Side-chain swaps in a nanobody against a bacterial SCP orthologue domain-containing protein

The starting design was a 125-residue nanobody that sat against its target, a bacterial SCP orthologue domain-containing protein, mainly through its CDR2 and CDR3 loops. All structures and binding outcomes described here were predicted by computation, and none was measured.

Target sequence: MPARLKVLTAAELESADTKARVKHYLAVLETRAPGKSVEVRVPPFAAVQAIPGVRHTRGTPPAVVETDAETWLAVATGRTTWAEAVDSGKVAASGERTDLTPYLPLTEGTAP

Starting nanobody: QVQLQESGGGLVQAGGSLRLSCAASGRTFRLYDMGWYRQAPGKEREFVATISSLGGTYYADSVKGRFTISRDNAKNTVYLQMNSLKPEDTAVYYCAAASPYYDPSATSYEFDFYWGQGTQVTVSS

Folding the sequences together gives this model.
């Protein structure tokens, strides 16, 4: 059964491997931008449904963002802007509200 | 109720190539993320490659540039083309399918996998 993602403490994050860091920032996004309009996927590790907005009927979200762990961590920590990641072809995005720029970076705690 | 059957493993000299195949049963193959993991004796199972239901491909650093994952949804089959093989690639290779099911009350999750039986790849120096 899939495990629910948790936000790590600073100490846990400092020693975290790639999988744990990916899960951490997905959990931060879910907390910062609660909703079910976009599924953000980072194969093979984890996914989150987030972002306020219009959603499909029960089941799948209406929009998907998918990217690799390196790219996800880069945008989550601010090493790369969302626009740069999309322009480099490393993000697959389909549907509405897939521009994550307003929510990034995720390094400074909860959303405004 | 997904069953996975790997094939194509064997013994090969360093620098050689092998192509692994994984045949999947089930109506909804196209909805699964598919992948390959490997496990050497005395080590934990490690990620090798995945191809998402959207067609995105993702690789472990140790295999980037040498291995290529692909899928054929019409044949319910995923492939791993392994080139420039090294002795450290020796392992049992497992096909994996990420379940499309998740708890609808949860908004975040780790991917959960169904596993094949494995196929042995041995790379001699």
């Amino acid at each position: 059964m899939p495990a629910r993602l948790k936000v790590l403490t600073a100490a846990e994050l400092e020693s975290a491997d790639t999988k744990a860091r990916v899960k951490h920032y997905l959990a931060v996004l879910e907390t910062r931008a609660p909703g079910k309009s976009v599924e953000v996927r980072v194969p093979p590790f984890a996914a989150v449904q987030a972002i306020p907005g219009v959603r499909h009927t029960r089941g799948t979200p209406p929009a998907v963002v998918e990217t690799d762990a390196e790219t996800w961590l880069a945008v989550a920590t601010g090493r790369t802007t969302w626009a740069e990641a999309v322009d480099s072809g490393k993000v697959a995005a389909s549907g509405e509200r897939t521009d994550l720029t307003p929510y990034l970076p995720l390094t400074e705690g909860t959303a405004p | 109720q997904v069953q996975l059957q790997e094939s194509g493993g064997g013994l090969v000299q360093a620098g050689g190539s092998l192509r692994l195949s994984c045949a999947a049963s089930g109506r909804t193959f196209r909805l699964y993320d598919m992948g390959w993991y490997r496990q050497a004796p005395g080590k934990e199972r490690e990620f090798v490659a995945t191809i998402s239901s959207l067609g995105g491909t993702y690789y472990a650093d140790s295999v980037k540039g040498r291995f290529t994952i692909s899928r054929d949804n019409a044949k319910n089959t995923v492939y791993l083309q392994m080139n420039s093989l090294k002795p450290e690639d020796t392992a049992v290779y497992y096909c994996a399918a990420a379940s499309p099911y998740y708890d609808p009350s949860a908004t975040s999750y780790e991917f959960d996998f169904y596993w094949g039986q494995g196929t042995q790849v041995t790379v001699s120096s």

Numbering runs sequentially along each chain, not by an antibody scheme, and residues belong to the binder unless marked as the target's. In CDR3, Thr107, Tyr109 and Phe111 made backbone hydrogen bonds with a target strand at Gln49, Ala47 and Phe45, while Glu110 formed a salt bridge with target Lys23. In CDR2, Ser52, Leu54 and Tyr58 gathered around target Glu66. Asp33 of CDR1 paired with target Arg41, and framework Phe47 rested on target Pro44.

Round 1 tested Ala106Thr, at a CDR3 position with no stable target contact. Computed binding went down sharply, and the variant could not be placed reliably on the target. The contacts did not explain this, although a β-branched side chain may have disturbed the loop.

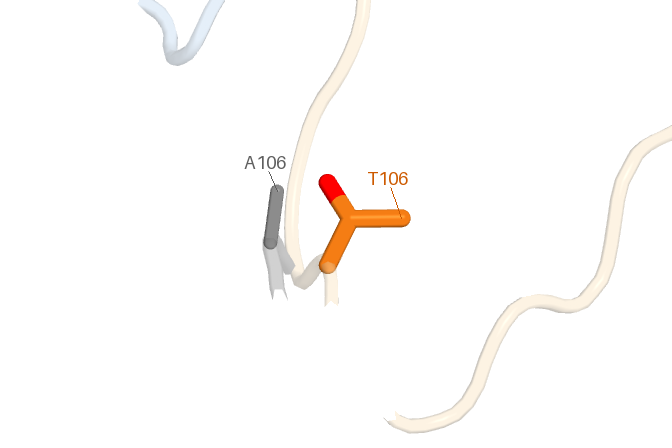
Ala106Thr, with the old side chain gray and the new one orange; target residues, blue in close-ups, are too distant to be drawn here. The close-ups each come from a single predicted structure, whose polar contacts are dashed; the text counts only contacts that most of the models share.

Round 2 applied Asp33Trp/Thr107Ser/Phe111Ile/Phe113Asn to the starting design. Asp33 had paired with target Arg41, Thr107 had touched target Glu30, Lys36 and Gln49, Phe111 had covered target Arg41 and Pro43 through Ala47, and Phe113 had grazed target Pro44. The set was expected to hurt. No dependable pose emerged, so the lost charge and aromatic packing remained only possible causes.

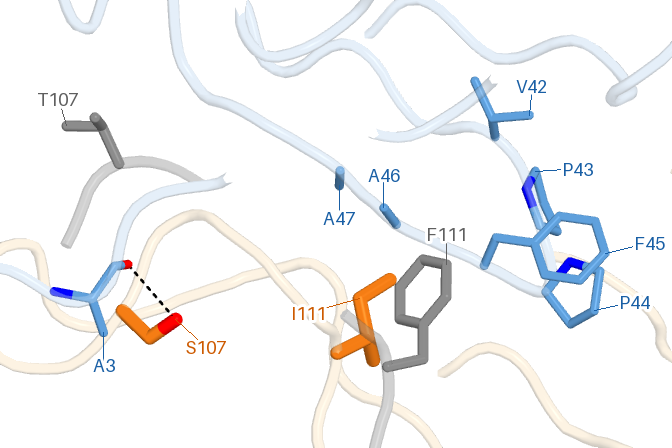
Phe111Ile and Thr107Ser, with target Ala3 and Val42 through Ala47.

In round 3, Ser53Lys replaced a CDR2 serine that had no lasting contact with the target. Computed binding went up, and the variant became the running best. The lysine lay near target Arg41, a like charge that did not account for the gain. Attraction to the nearby target Glu39 may have outweighed the repulsion.

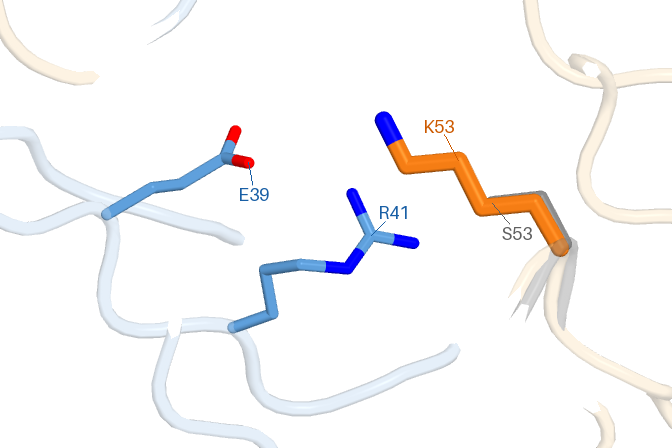
Ser53Lys, with target Glu39 and Arg41.

Round 4 combined Lys53Gln/Tyr58Val/Ser105Gln/Thr107His. Lys53 had lain near target Arg41, Tyr58 had packed against target Pro43, Glu66 and Asp68, Ser105 had brushed target Lys36, and Thr107 had hydrogen-bonded to target Arg4, Glu30 and Gln49. Computed binding fell far below that of the running best. With both loops altered and no reliable pose, the loss could not be assigned to any one swap.

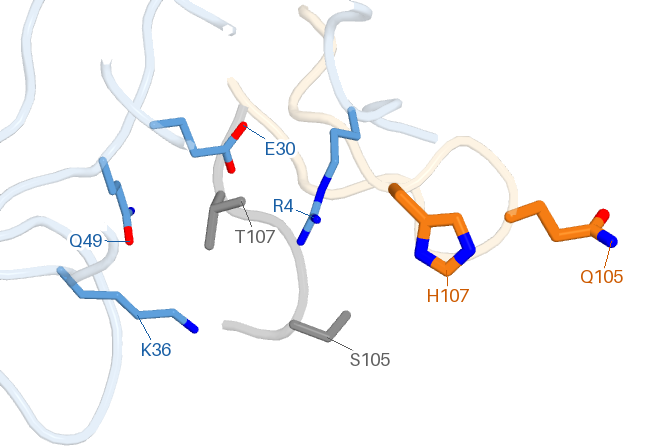
Thr107His and Ser105Gln laid onto the earlier design's pose, with target Arg4, Glu30, Lys36 and Gln49.

Round 5 made Tyr58His alone, replacing the ring that lay on target Pro43, Glu66 and Asp68 and hydrogen-bonded to that glutamate. The swap was expected to hurt badly, and the binder's placement became uncertain. Histidine is also aromatic and polar, but it was probably too short to supply both the packing and the hydrogen bond.

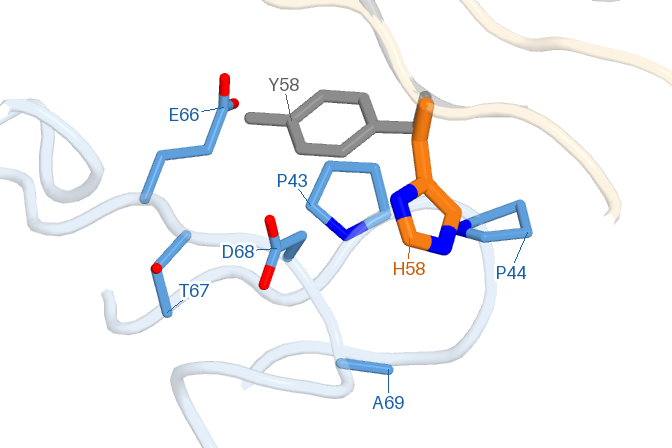
Tyr58His laid onto the earlier design's pose, with target Pro43, Pro44 and Glu66 through Ala69.

Round 6 introduced Ser52His/Tyr58Val/Tyr102Asn/Thr107His. Ser52 and Tyr58 had hydrogen-bonded to target Glu66, Tyr102 had leaned on target Gly59 and Thr60, and Thr107 had bonded to target Arg4, Glu30 and Gln49. Computed binding dropped steeply. The binder shifted, taking His52 to target Pro61 and Pro62, and Val58 to target Val64, Ala92 and Ala93. Asn102 found no stable partner, whereas His107 still held target Glu30 and Gln49. The pattern suggested that CDR2 had lost its anchorage around target Glu66.

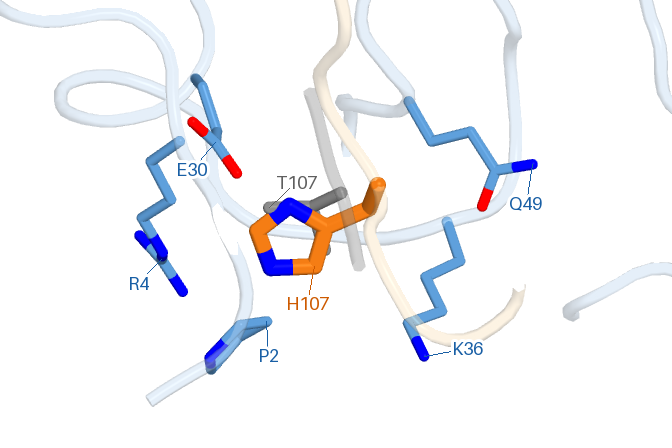
Thr107His, with target Pro2, Arg4, Glu30, Lys36 and Gln49.

In round 7, Phe111Val changed the residue that spanned target Pro43 through Ala47 and shared a backbone hydrogen bond with target Phe45. A large fall in computed binding followed. Valine only skimmed target Pro44, Phe45 and Ala46, and new contacts elsewhere, including Thr50 on target Pro43, did not compensate. This nonpolar patch appeared to need the reach and broad face of a ring.

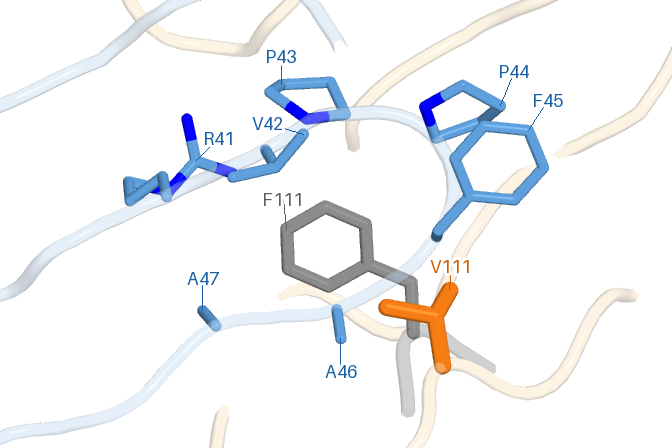
Phe111Val, with target Arg41 through Ala47.

Round 8 tested Gly56Arg, at a CDR2 glycine in only faint contact with target Glu66. The swap was expected to help, and it joined Lys53 in the running best. Arginine hydrogen-bonded to the backbone of target Gly89 and Lys90 and lay against target Ala92, while Lys53 settled onto target Arg41. The long side chain probably extended the interface to a loop that glycine could not reach.

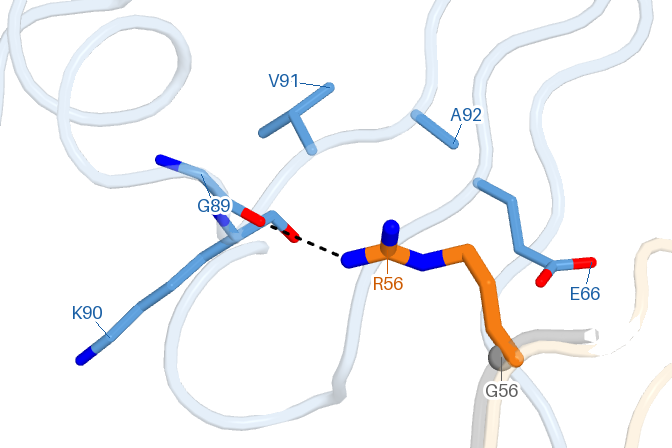
Gly56Arg, with target Glu66 and Gly89 through Ala92.

In round 9, Glu110Ile replaced the glutamate that formed salt bridges with the target's helical Lys19 and Lys23. Computed binding went down. Isoleucine packed against target Leu5 and Lys23, but Phe111 lost its contact with target Pro43 and its backbone bond to target Phe45. Nonpolar packing seemed a poor exchange for charge pairing beside the lysines.

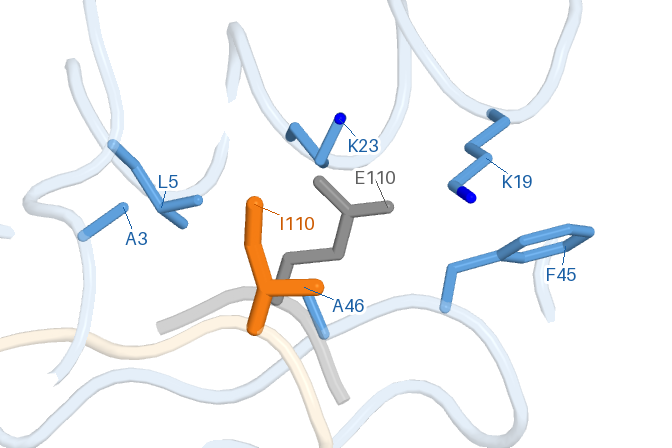
Glu110Ile, with target Leu5, Lys19, Lys23 and Phe45.

Round 10 tried Leu54Ile, where leucine had rested on target Val64 and Glu66. Computed binding was essentially unchanged, and the running best kept leucine. Isoleucine touched only target Glu66, and Tyr109 lost contact with target Pro2. A side chain of the same size and character was apparently tolerated.

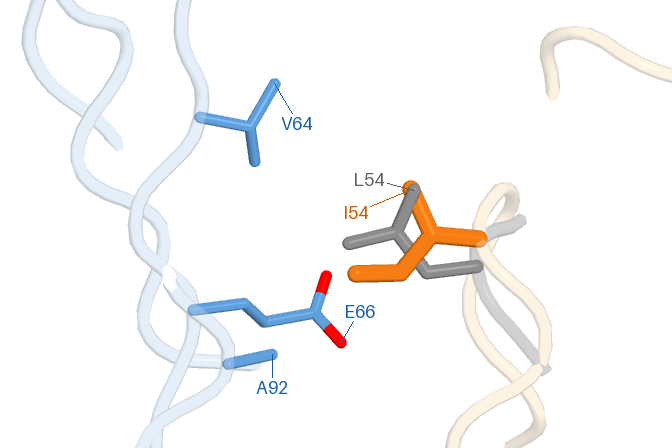
Leu54Ile, with target Val64, Glu66 and Ala92.

Round 11 made Lys53Asn. In the running best, this lysine formed a salt bridge with target Glu39 and lay along target Arg41. Computed binding went down heavily, and no trustworthy pose was found. Asparagine is short and neutral, like the original serine, which supported the inference that length and positive charge were useful here.

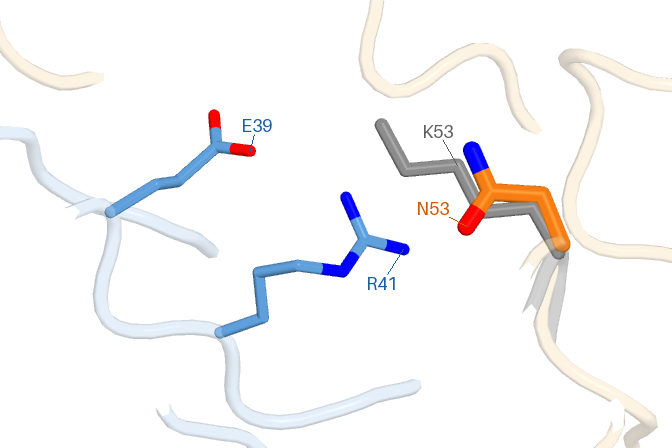
Lys53Asn, with target Glu39 and Arg41.

Round 12 changed CDR3 with Tyr101Asp/Pro104Asp/Ser108Trp/Tyr109Phe. Tyr101 had touched target Pro2, the Pro104 backbone had bonded to target Lys36, Ser108 had contacted target Leu5 and Val48, and Tyr109 had met target Pro2, Glu39 and Ala47. Computed binding rose, and all four swaps entered the running best.

Trp108 spread over target Met1, Pro2, Arg4, Leu5 and Val48 and hydrogen-bonded to the backbone of target Pro2. Asp104 formed a salt bridge with target Lys36, while Asp101 had no regular partner. Phe109 kept the backbone bond to target Ala47 but, lacking a hydroxyl, gave up the hydrogen bond to target Glu39, which Tyr102 now engaged. Wider packing and the new charge pair were plausible contributors, though this round did not separate them.

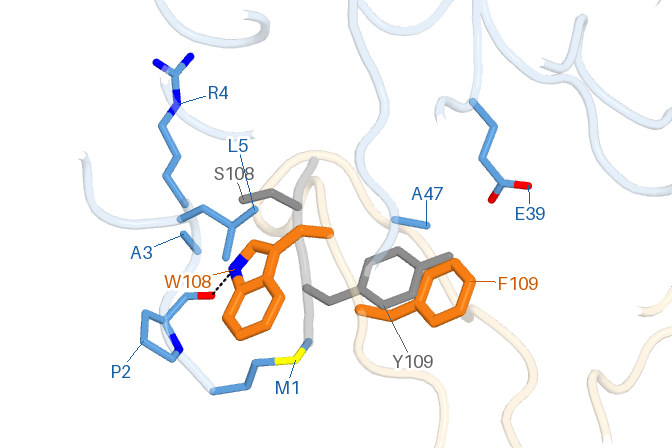
Ser108Trp and Tyr109Phe, with target Met1 through Leu5, Glu39 and Ala47.

Round 13 combined Lys53Tyr/Tyr58Lys/Tyr102Ser/Phe111Val. Lys53 and Tyr102 had engaged target Glu39, Tyr58 had bonded to target Glu66, and Phe111 had covered target Arg41 through Ala47. Together the swaps were expected to hurt greatly. The complex could not be modelled with confidence. Phe111Val had been costly alone and probably contributed again.

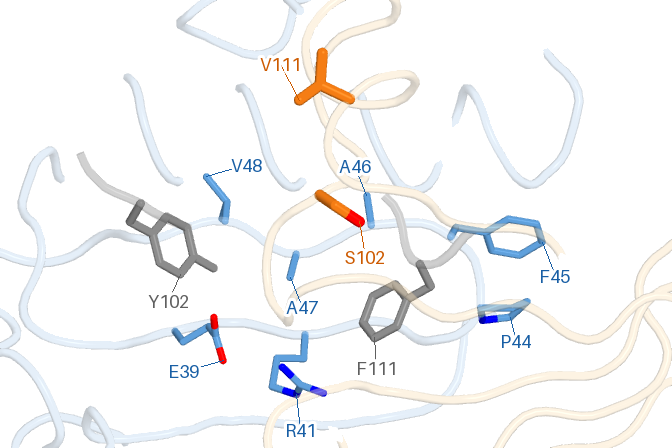
Phe111Val and Tyr102Ser laid onto the earlier design's pose, with target Glu39, Arg41 and Pro44 through Val48.

Round 14 tested Lys53Arg/Leu54Ile/Tyr102Ala/Trp108Ser. Lys53 had paired with target Glu39, Leu54 had touched target Val64 and Glu66, Tyr102 had met target Glu39 and Gln49, and Trp108 had covered the target's N-terminus. Computed binding declined sharply. Arg53 preserved the salt bridge and Ile54 still touched target Glu66, but Ala102 lost contact. Ser108 reached target Leu5, Glu30 and Val48 without covering the first residues of the chain. Removal of the two aromatic side chains was the likeliest cause, although neither was isolated.

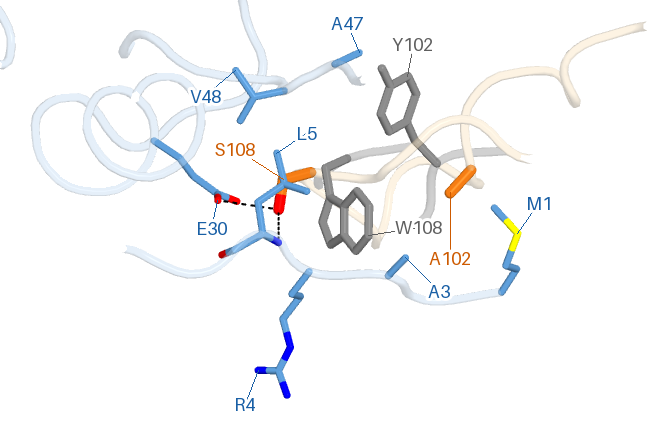
Trp108Ser and Tyr102Ala, with target Met1, Arg4, Leu5, Glu30 and Val48.

Round 15 introduced Asp33Tyr/Tyr58Met/Tyr102Lys/Trp108Phe. The old residues had engaged the target at Arg41, Glu66, Glu39 and the N-terminus, respectively. Computed binding went down by a wide margin. In a displaced pose, Tyr33 lay on target Pro43 and Glu66, Phe108 met target Leu5, Lys23 and Ala46, and Met58 and Lys102 made only glancing contact. The salt bridges from Asp33 and Lys53 were gone, which may have left too little to hold the earlier orientation.

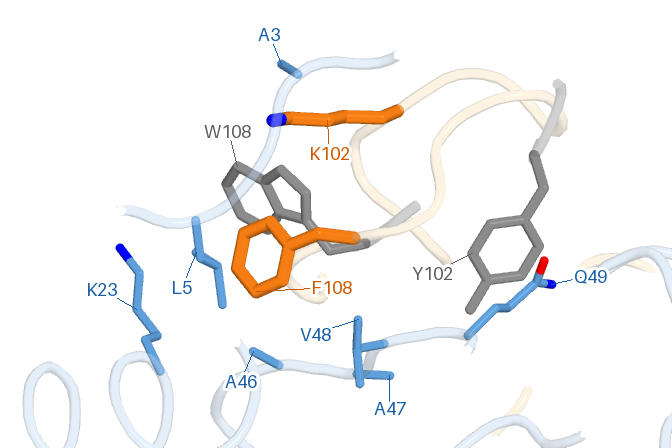
Trp108Phe and Tyr102Lys, with target Ala3, Leu5, Lys23 and Ala46 through Gln49.

In round 16, Asp33Pro replaced the aspartate that paired with target Arg41 while lying near the like-charged target Glu66. The swap was expected to hurt severely, and it left no credible pose. Proline both removes the charge and constrains the backbone, so either effect could have been responsible.

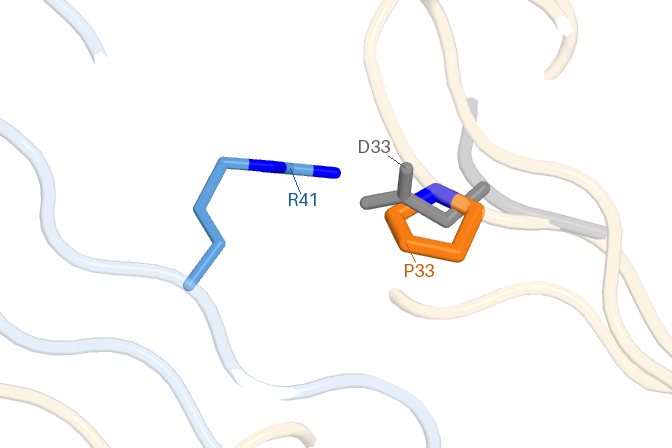
Asp33Pro laid onto the earlier design's pose, with target Arg41.

Round 17 applied Ser52Asn/Tyr58Trp/Asp104Trp/Trp108Val. Ser52 and Tyr58 had bonded to target Glu66, Asp104 had paired with target Lys36, and Trp108 had lain across the target's N-terminus. Computed binding fell a long way. The binder moved, placing Trp58 on target Thr67 and Gly89 through Ala92, Trp104 on target Gln49, and Val108 on target Lys23, Leu26, Ala27 and Val48. Asn52 had no stable contact, and Lys53 parted from target Glu39. The new packing apparently could not replace the lost polar pairings.

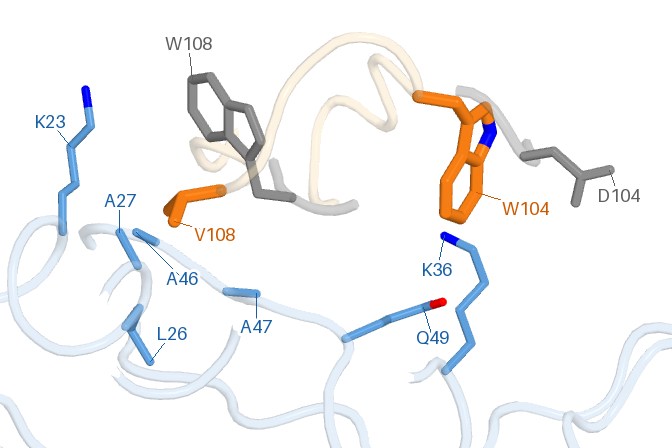
Trp108Val and Asp104Trp, with target Lys23, Leu26, Ala27, Lys36 and Gln49.

Round 18 made Trp108Ile alone, at the residue covering target Met1, Pro2, Arg4, Leu5 and Val48. Computed binding went down. Isoleucine packed against target Leu5, Glu30 and Val48, but the hydrogen bond to target Pro2 disappeared, as did those from Thr107 to target Ala3. Hydrophobicity alone seemed insufficient, and the large indole may have helped hold the target's N-terminus against CDR3.

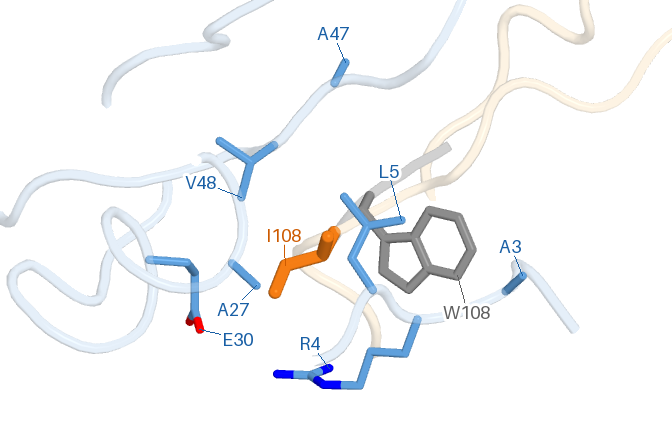
Trp108Ile, with target Ala3, Arg4, Leu5, Glu30 and Val48.

Round 19 tested Leu54Tyr, at the leucine resting on target Val64 and Glu66. This swap was expected to hurt. Tyrosine lay against target Arg41 and Val64, while Lys53 lost its packing on that arginine and its salt bridge with target Glu39. Since isoleucine had been tolerated, the larger ring probably crowded out its neighbor.

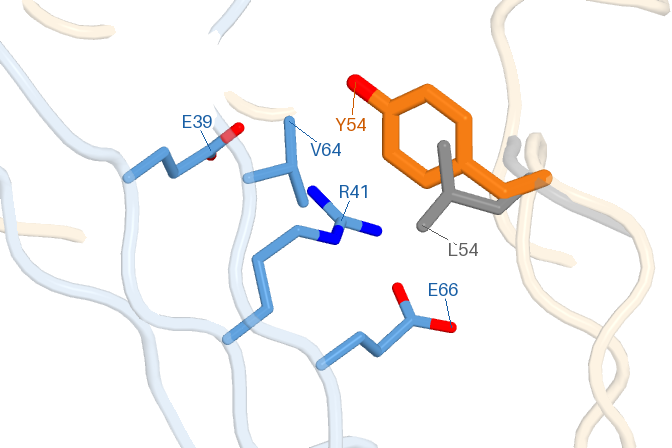
Leu54Tyr, with target Glu39, Arg41, Val64 and Glu66.

The best design overall came from round 12 and carried Ser53Lys/Gly56Arg/Tyr101Asp/Pro104Asp/Ser108Trp/Tyr109Phe. Its computed binding was far above that of the starting design, and its interface was predicted with confidence.

Final nanobody: QVQLQESGGGLVQAGGSLRLSCAASGRTFRLYDMGWYRQAPGKEREFVATISKLGRTYYADSVKGRFTISRDNAKNTVYLQMNSLKPEDTAVYYCAAASPDYDDSATWFEFDFYWGQGTQVTVSS

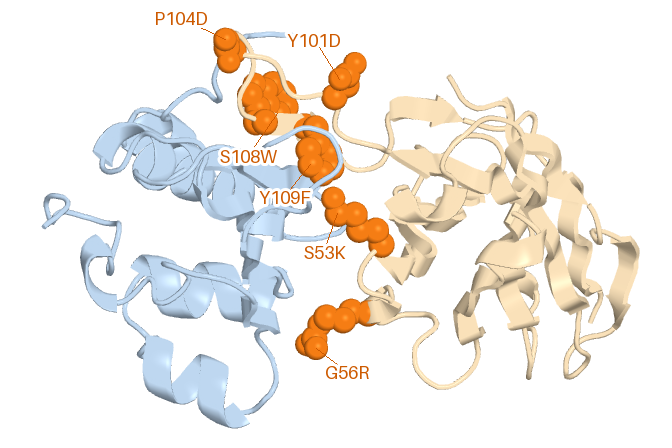
The whole final complex, with the target pale blue, the binder pale orange and the side chains that differ from the start as orange spheres.

Against this target, the predictions favored a CDR3 that paired its backbone with the target strand at Ala47 and Gln49 and carried large aromatic side chains: Phe111 over target Arg41 through Ala47, and Trp108 against the target's N-terminus. Around this core they favored complementary charges, with Asp33 facing target Arg41, Lys53 reaching target Glu39, and Glu110 meeting target Lys19 and Lys23. In CDR2 they preferred Tyr58 at target Glu66, a medium-sized aliphatic residue at 54, and Arg56 extending toward target Ala92. Ser52, Tyr102, Asp104 and Thr107 supplied further polar contacts, although none was tested alone. The predictions argued against smaller side chains at 58, 108 and 111, removal of the paired charges, a bulky ring at 54, and threonine in place of the small alanine at 106.